Engineer: A glycine stands out at this site, a residue with no side chain on a helix bearing leucines and a methionine. The target is the putative flagellar basal-body rod protein FlgB from Magnetofaba australis, possibly just one domain.

Target sequence: MIKYESREVAPVEIPEAKMDIQVTNDHQLTQIALRGEFVYSTMPSFVHLIKKLHGSERYCVDLGKATRIDSSGMGALLLLRDLVGEDHTRVVLCNMQPRVRQTLIKANFHRLFTLSDACKSAA

Starting nanobody, numbered sequentially along its chain: QVQLQESGGGLVQAGGSLRLSCAASGNTDDLYLMGWYRQAPGKEREFVAAITLSGTTLYADSVKGRFTISRDNAKNTVYLQMNSLKPEDTAVYYCASNLGEYWGQGTQVTVSS

Co-folded model of the target and the binder:
């Protein structure tokens, strides 16, 4: 018996780029771990989250499980930087996979953020 | 809430220039990132440019070197200077705040070959 899969094209949910966000914070450090695709369709959740963040001296965005980033995702990182302060040492981007790192360096993000191999939760 | 009103669209020959404006009104205290998106017929809306409150800019690769975004914080207005326009730049251009928290109604830009 041969089964055929049919594909329905209704007002299909906008392609589900998936993103999971985990946050831990205290007065000294907010850590934001991003998993999945950091792109246009996933930005509303991230924007909603970061507008509620405040009060830490430093912020670390862990991109180790971020598989893709586009211009909207990069815009969201700039929004975070503006919300928490413009000092390039205030927000650290860490653990980037090679393709994501290349995208960020091409956009000169190394001049706007500290890029690191690891998020320094104790520092 | 916030209202965003675009202006400056129109018809222009390839190689020409247009300047778009986006004036924000209402409760404008929360307008950190302002930007432009565009949507051509039959295509998905795509990012064009954004500018932070402090003046840091970000551009899509397709417009780098041709488009310049700027803002006047005292007037709550964002500008998009579009030079060296190409037929593929034809689209409705939308002003957006904070990556789409608020949207304008759009202004048509048509670039004829």

Analyst: That glycine is the target's Gly75, near its Leu78 and Leu79, with charged Lys51, Arg81 and Asp82 also at the site. All structures and binding outcomes here are computational estimates, and none has been measured.

Engineer: Assuming the Y32W mutant were built, would it outbind the starting design?

Analyst: Probably not; it is predicted to fall far short. Tyr32 in CDR1 rests against the target's Leu79 and Leu83. With tryptophan, no reliable pose emerges, perhaps because the larger ring cannot fit.

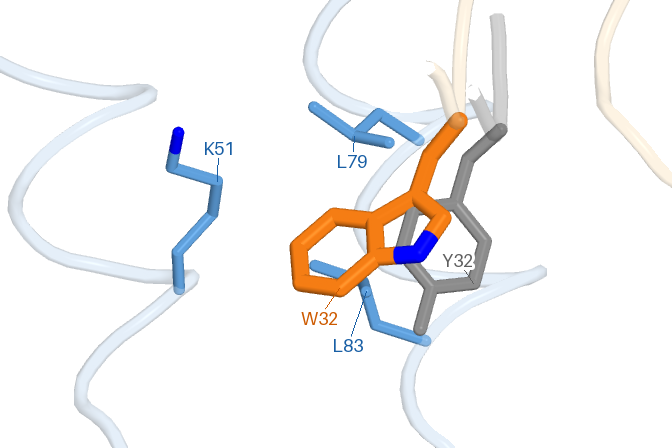
Y32W near Lys51, Leu79 and Leu83, with the old side chain gray, the new one orange and target residues blue. Dashes in these pictures mark polar contacts in a single prediction; the discussion ignores those that don't recur across predictions.

Engineer: Tell me whether T56I affects binding.

Analyst: It seems to: predicted binding improves. This CDR2 position touches the target's Leu78 and Leu112 either way, but replacing a hydroxyl with hydrocarbon plausibly suits those leucines. Although the binder's Asp61 loses its salt bridge to target Lys106, this mutant becomes the incumbent, the best design so far and the base for further substitutions.

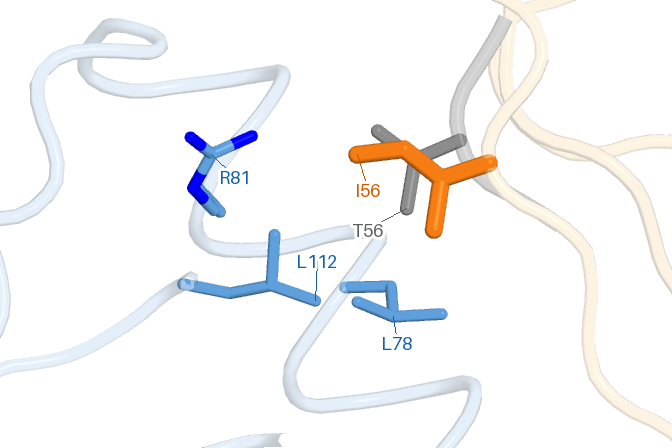
T56I with the target's Leu78, Arg81 and Leu112.

Engineer: Is T52D+S54L+N98Q+E101Y expected to increase affinity?

Analyst: No; a large decrease is expected. The binder's Asp52 puts a negative charge beside the target's Asp82, and Tyr101 trades a salt bridge with target Lys51 for contact with His48. Leu54 reaches the target's His88, while Gln98 stays against its Leu79. The charge changes look costly, but the blame cannot be divided.

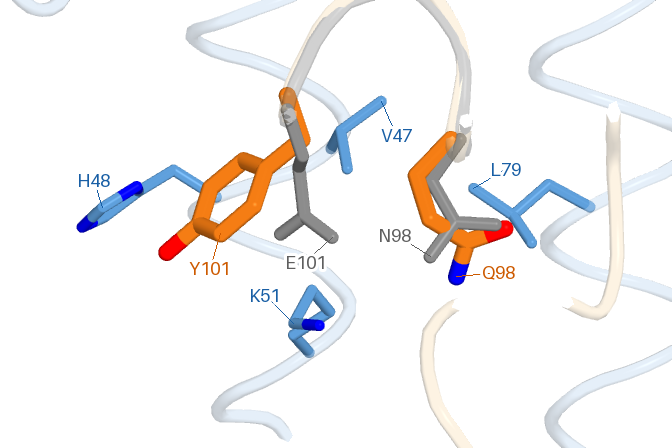
E101Y and N98Q with the target's Val47, His48, Lys51 and Leu79.

Engineer: Would L99I beat the incumbent?

Analyst: Probably not; the prediction puts it behind. Both side chains at this CDR3 position touch the target's Met43, Val47, Gly75 and Ala76, but the pose shifts. Isoleucine branches closer to the backbone, which may change how the loop sits.

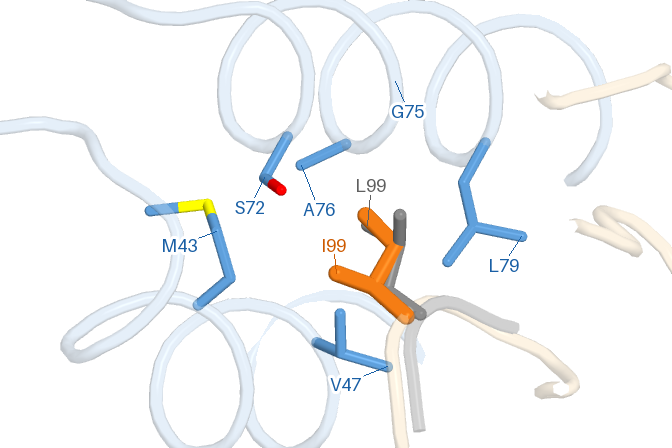
L99I with the target's Met43, Val47, Gly75 and Ala76.

Engineer: Does Y32G affect binding?

Analyst: It doesn't appear to in the predictions, so the incumbent stays. The binder's Tyr32 lies against the target's Leu79, Asp82 and Leu83, whereas glycine only grazes the first two. The ring seems dispensable despite its contacts.

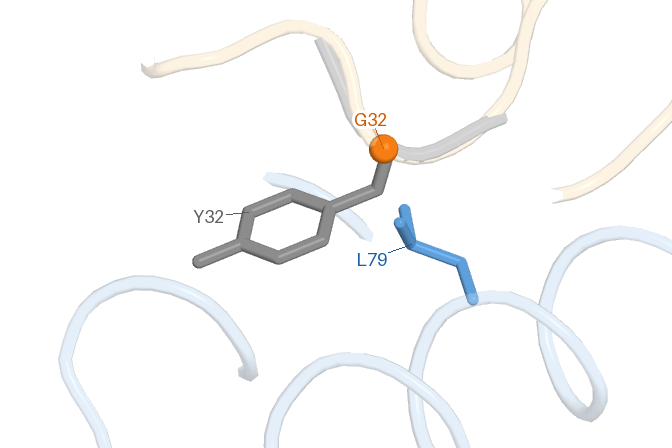
Y32G near the target's Leu79, with the old binder laid onto the new pose.

Engineer: Should L99V raise affinity?

Analyst: No; a large drop is expected. The binder's Val99 keeps the target's Met43, Val47 and Ala76 but swaps Gly75 for Ser72, and framework Trp103 gains contact with target Tyr40. Valine may fit this patch poorly, though the contacts hardly explain so large a loss.

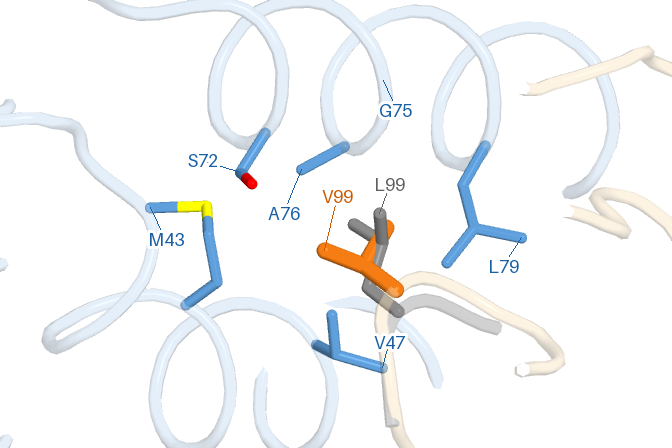
L99V with the target's Met43, Val47, Ser72, Gly75 and Ala76.

Engineer: If N98I were built, would it outbind the incumbent?

Analyst: Probably not; it is modelled as far weaker. Asn98 in CDR3 lies against the target's Leu79, while isoleucine meets its Tyr40 and Ser72 in a shifted pose. New hydrogen bonds form elsewhere, but the binder's Asp30 loses its salt bridge to target Lys51. Asparagine may help hold the loop in place.

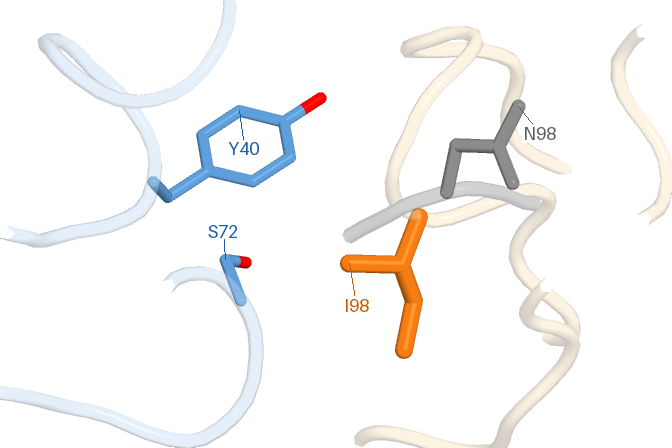
N98I with the target's Tyr40 and Ser72, the old binder laid onto the new pose.

Engineer: Tell me whether E101Y alone affects binding.

Analyst: It seems to: predicted binding weakens. Glu101 in CDR3 both lies along the target's Lys51 and forms a salt bridge with it. Tyrosine keeps only the packing, suggesting that the negative charge matters.

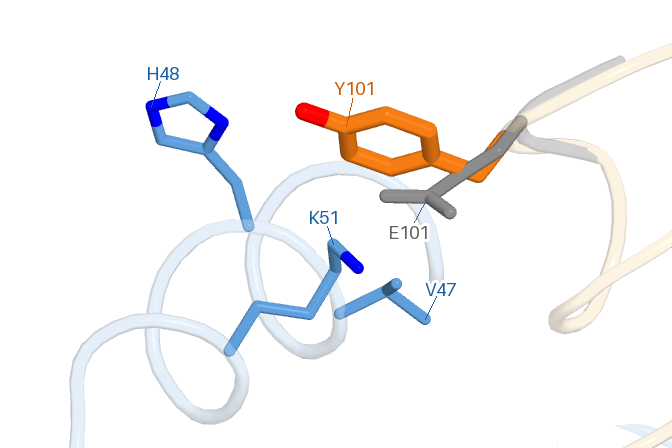
E101Y with the target's Val47, His48 and Lys51.

Engineer: Is Y32G+L53R+S54D+L99I expected to increase affinity?

Analyst: Yes, an increase is expected, and this becomes the incumbent. In CDR2, Leu53 and Ser54 only brush the target, whereas Arg53 forms a salt bridge with its Asp82 and Asp54 with its Arg81. Ile99 adds contact with target Ser72, framework Tyr37 hydrogen-bonds to that serine, and Trp103 meets target Tyr40. Since Y32G alone is neutral and L99I alone unfavorable, the charge pairs are a plausible cause, but the gain belongs to the combination.

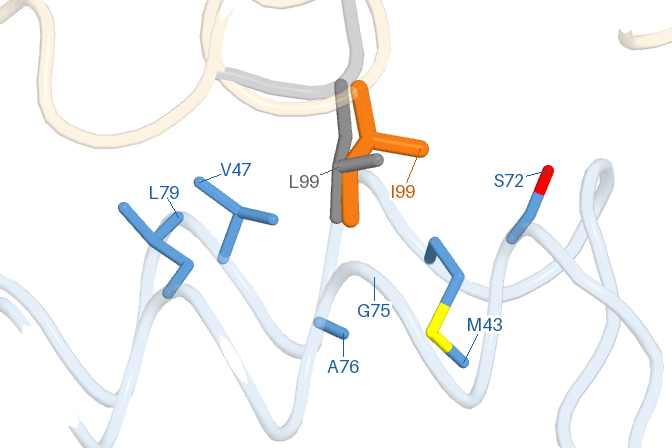
L99I with the target's Met43, Val47, Ser72, Gly75 and Ala76.

Engineer: Would I99P beat this incumbent?

Analyst: Probably not; they are predicted to be even, so Ile99 stays. Isoleucine touches the target's Met43, Val47, Ser72, Gly75 and Ala76, while proline keeps only Met43. The contacts don't explain the tie, though a stiffer loop might compensate.

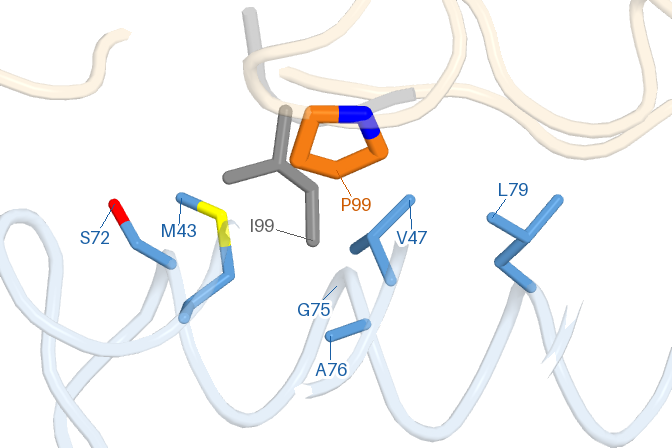
I99P with the target's Met43, Val47, Ser72, Gly75 and Ala76.

Engineer: How does G32Y+L33F+I99L+E101D affect binding?

Analyst: Predicted binding weakens sharply. The incumbent's Leu33 covers the target's Gly75, but this mutant has no dependable pose to compare. Adjacent rings might crowd CDR1, though any of the substitutions could contribute.

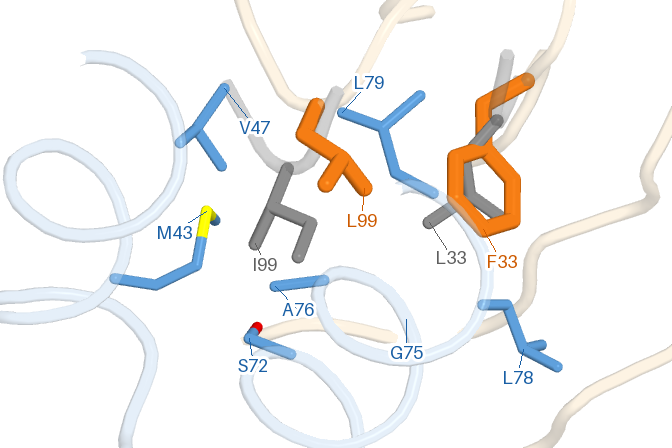
I99L and L33F with the target's Met43, Val47, Gly75, Leu78 and Leu79.

Engineer: Is R53V expected to increase affinity?

Analyst: No; a steep decrease is expected. The binder's Arg53 lies against the target's Asp82 and pairs with its charge, while short, neutral valine scarcely reaches it. This single substitution supports the value of arginine here.

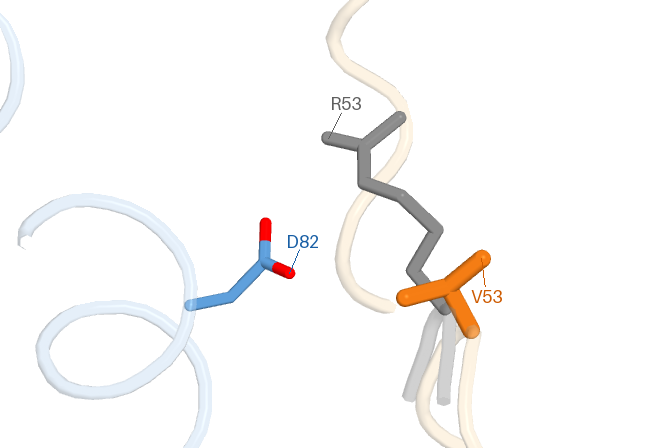
R53V with the target's Asp82.

Engineer: Assuming L33F were built alone, would it outbind the incumbent?

Analyst: Probably not; it is predicted to trail badly. Leu33 in CDR1 touches the target's Gly75, and phenylalanine adds Leu78 and Leu79. The wider contact doesn't explain the loss; a rigid ring may be too bulky this close to the helix.

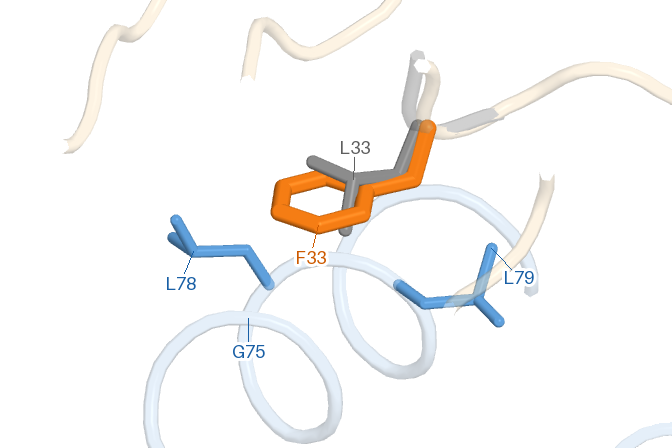
L33F with the target's Gly75, Leu78 and Leu79.

Engineer: Tell me whether I56L affects binding.

Analyst: It seems to: modelled binding weakens. The binder's Ile56 spans the target's Leu78 and Leu112, but leucine keeps only Leu112. The two are isomers, so shape apparently matters along with hydrophobicity.

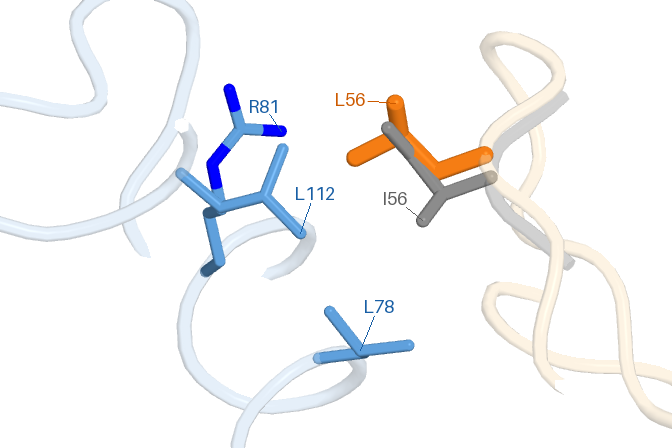
I56L with the target's Leu78, Arg81 and Leu112.

Engineer: Should D54S+N98G+I99L+E101D raise affinity?

Analyst: No; a large decrease is expected. The binder's Ser54 trades the salt bridge with target Arg81 for a hydrogen bond to Glu86. Gly98 only skims the target, and Leu99 leaves its Met43 and Ser72 while gaining Leu79. Asp101 still pairs with target Lys51, but Asp30 no longer does. No single cause can be isolated.

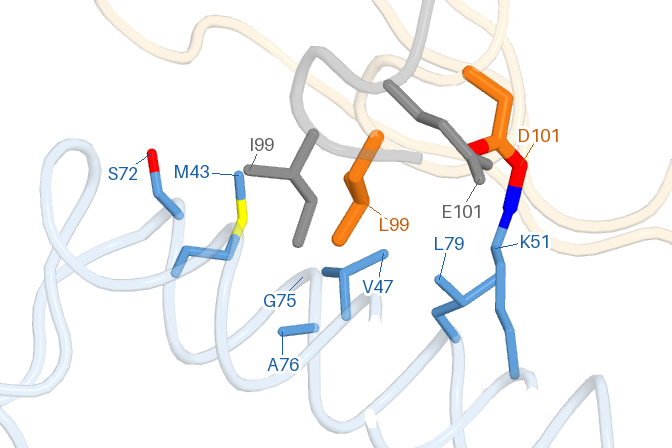
I99L and E101D with the target's Met43, Val47, Lys51, Ser72 and Leu79.

Engineer: Would N98M beat the incumbent?

Analyst: Probably not; the prediction leaves it far behind. Methionine touches the target's Gly75 instead of Leu79. The binder also loses Asp30's salt bridge, Tyr37's hydrogen bond and Thr52's contact with target Leu78. As with isoleucine, a hydrophobic replacement seems to disturb the wider interface.

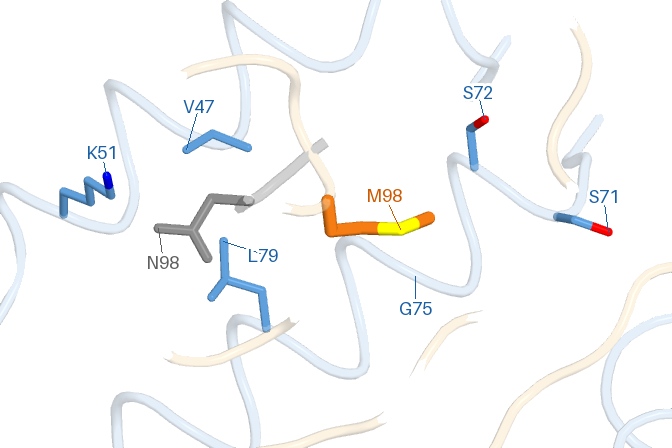
N98M with the target's Lys51, Ser72, Gly75 and Leu79.

Engineer: Does D29E+I56T+I99L+E101D affect binding?

Analyst: It seems to: predicted binding weakens. Binder position 29 makes no stable contact either way. Thr56 lets go of the target's Leu78, Leu99 loses its Ser72, and Asp101 pairs with its Lys51 without packing against it. Contacts from the binder's Asp30, Tyr37 and Trp103 also disappear. Undoing T56I may contribute, but the effects are entangled.

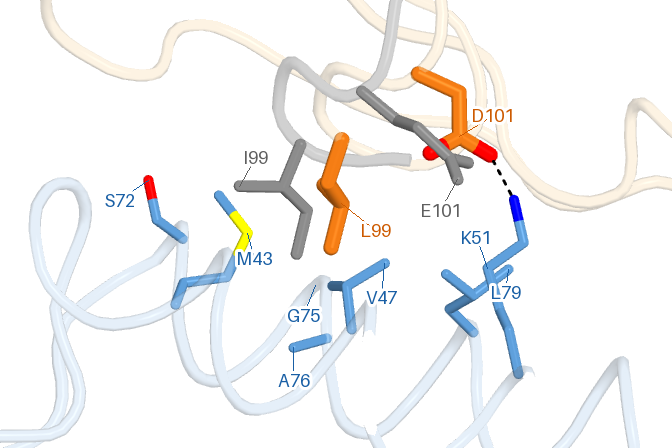
I99L and E101D with the target's Met43, Val47, Lys51 and Ser72.

Engineer: Is G32Y+R53Y+L58K+I99V expected to increase affinity?

Analyst: No; a large decrease is expected, and no trustworthy pose emerges. The mutant removes the arginine paired with the target's Asp82 and puts a charge where Leu58 of CDR2 meets target Met74. Both are plausible liabilities, but neither is isolated here.

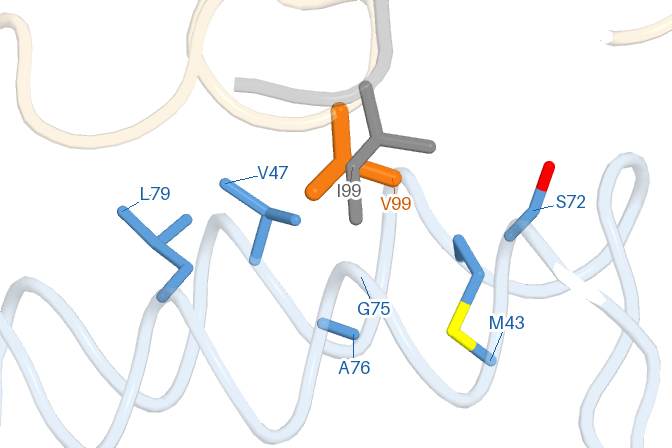
I99V with the target's Met43, Val47, Gly75 and Ala76, the mutant laid onto the earlier design's pose.

Engineer: If L33I were built, would it outbind the incumbent?

Analyst: Most likely, yes, by the predictions, and it becomes the incumbent. The binder's Ile33 extends leucine's contact with target Gly75 to Leu78 and Leu79. Phenylalanine reaches the same residues, so isoleucine's compact, branched shape probably makes the difference. The gain comes despite Ile99 losing target Val47 and Asp54 nearing the like-charged target Glu86.

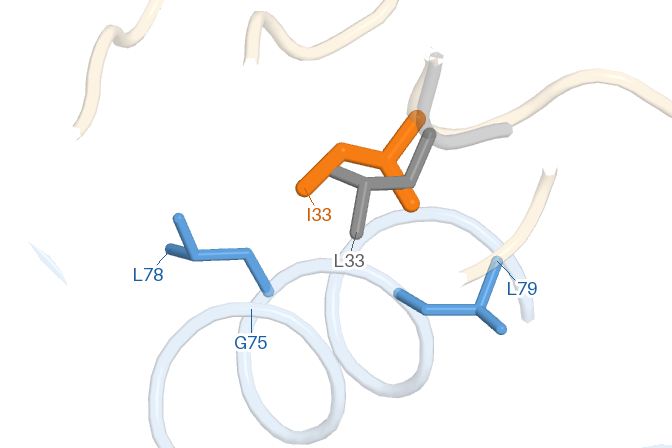
L33I with the target's Gly75, Leu78 and Leu79.

Engineer: Which design is best overall?

Analyst: That one, carrying Y32G+L33I+L53R+S54D+T56I+L99I. It is predicted to bind far better than the start, with a confidently modelled interface.

Final sequence: QVQLQESGGGLVQAGGSLRLSCAASGNTDDLGIMGWYRQAPGKEREFVAAITRDGITLYADSVKGRFTISRDNAKNTVYLQMNSLKPEDTAVYYCASNIGEYWGQGTQVTVSS

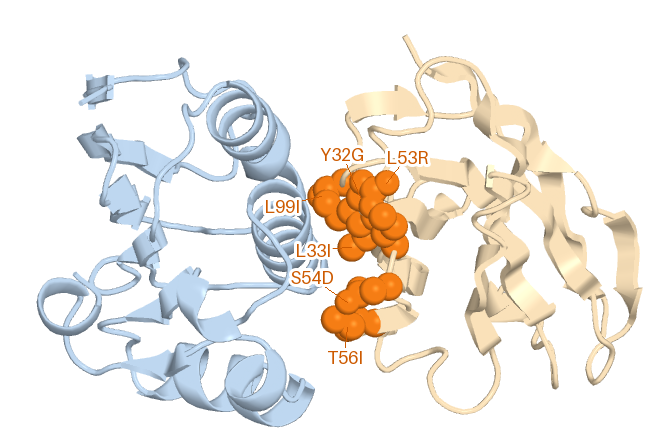
The final complex, target pale blue and binder pale orange, with side chains that differ from the start as orange spheres.

Engineer: What does this target want from a binder?

Analyst: The predictions favor well-fitted aliphatic side chains with complementary charges around them. Isoleucine at binder position 33 covers the target's Gly75, Leu78 and Leu79, and isoleucine at 56 spans its Leu78 and Leu112. The binder's Leu58 meets target Met74, and Ile99 sits by Met43 and Ala76, though proline does as well there.

For charge, they favor Arg53 facing the target's Asp82 and Glu101 facing its Lys51. Asp30 also pairs with that lysine and Asp54 with target Arg81, though neither is tested alone. Binder position 98 does best as asparagine, and 32 needs no side chain.

They disfavor tryptophan at 32, phenylalanine at 33, leucine at 56, valine at 99, hydrophobic replacements at 98, and losing the charge at 53 or 101.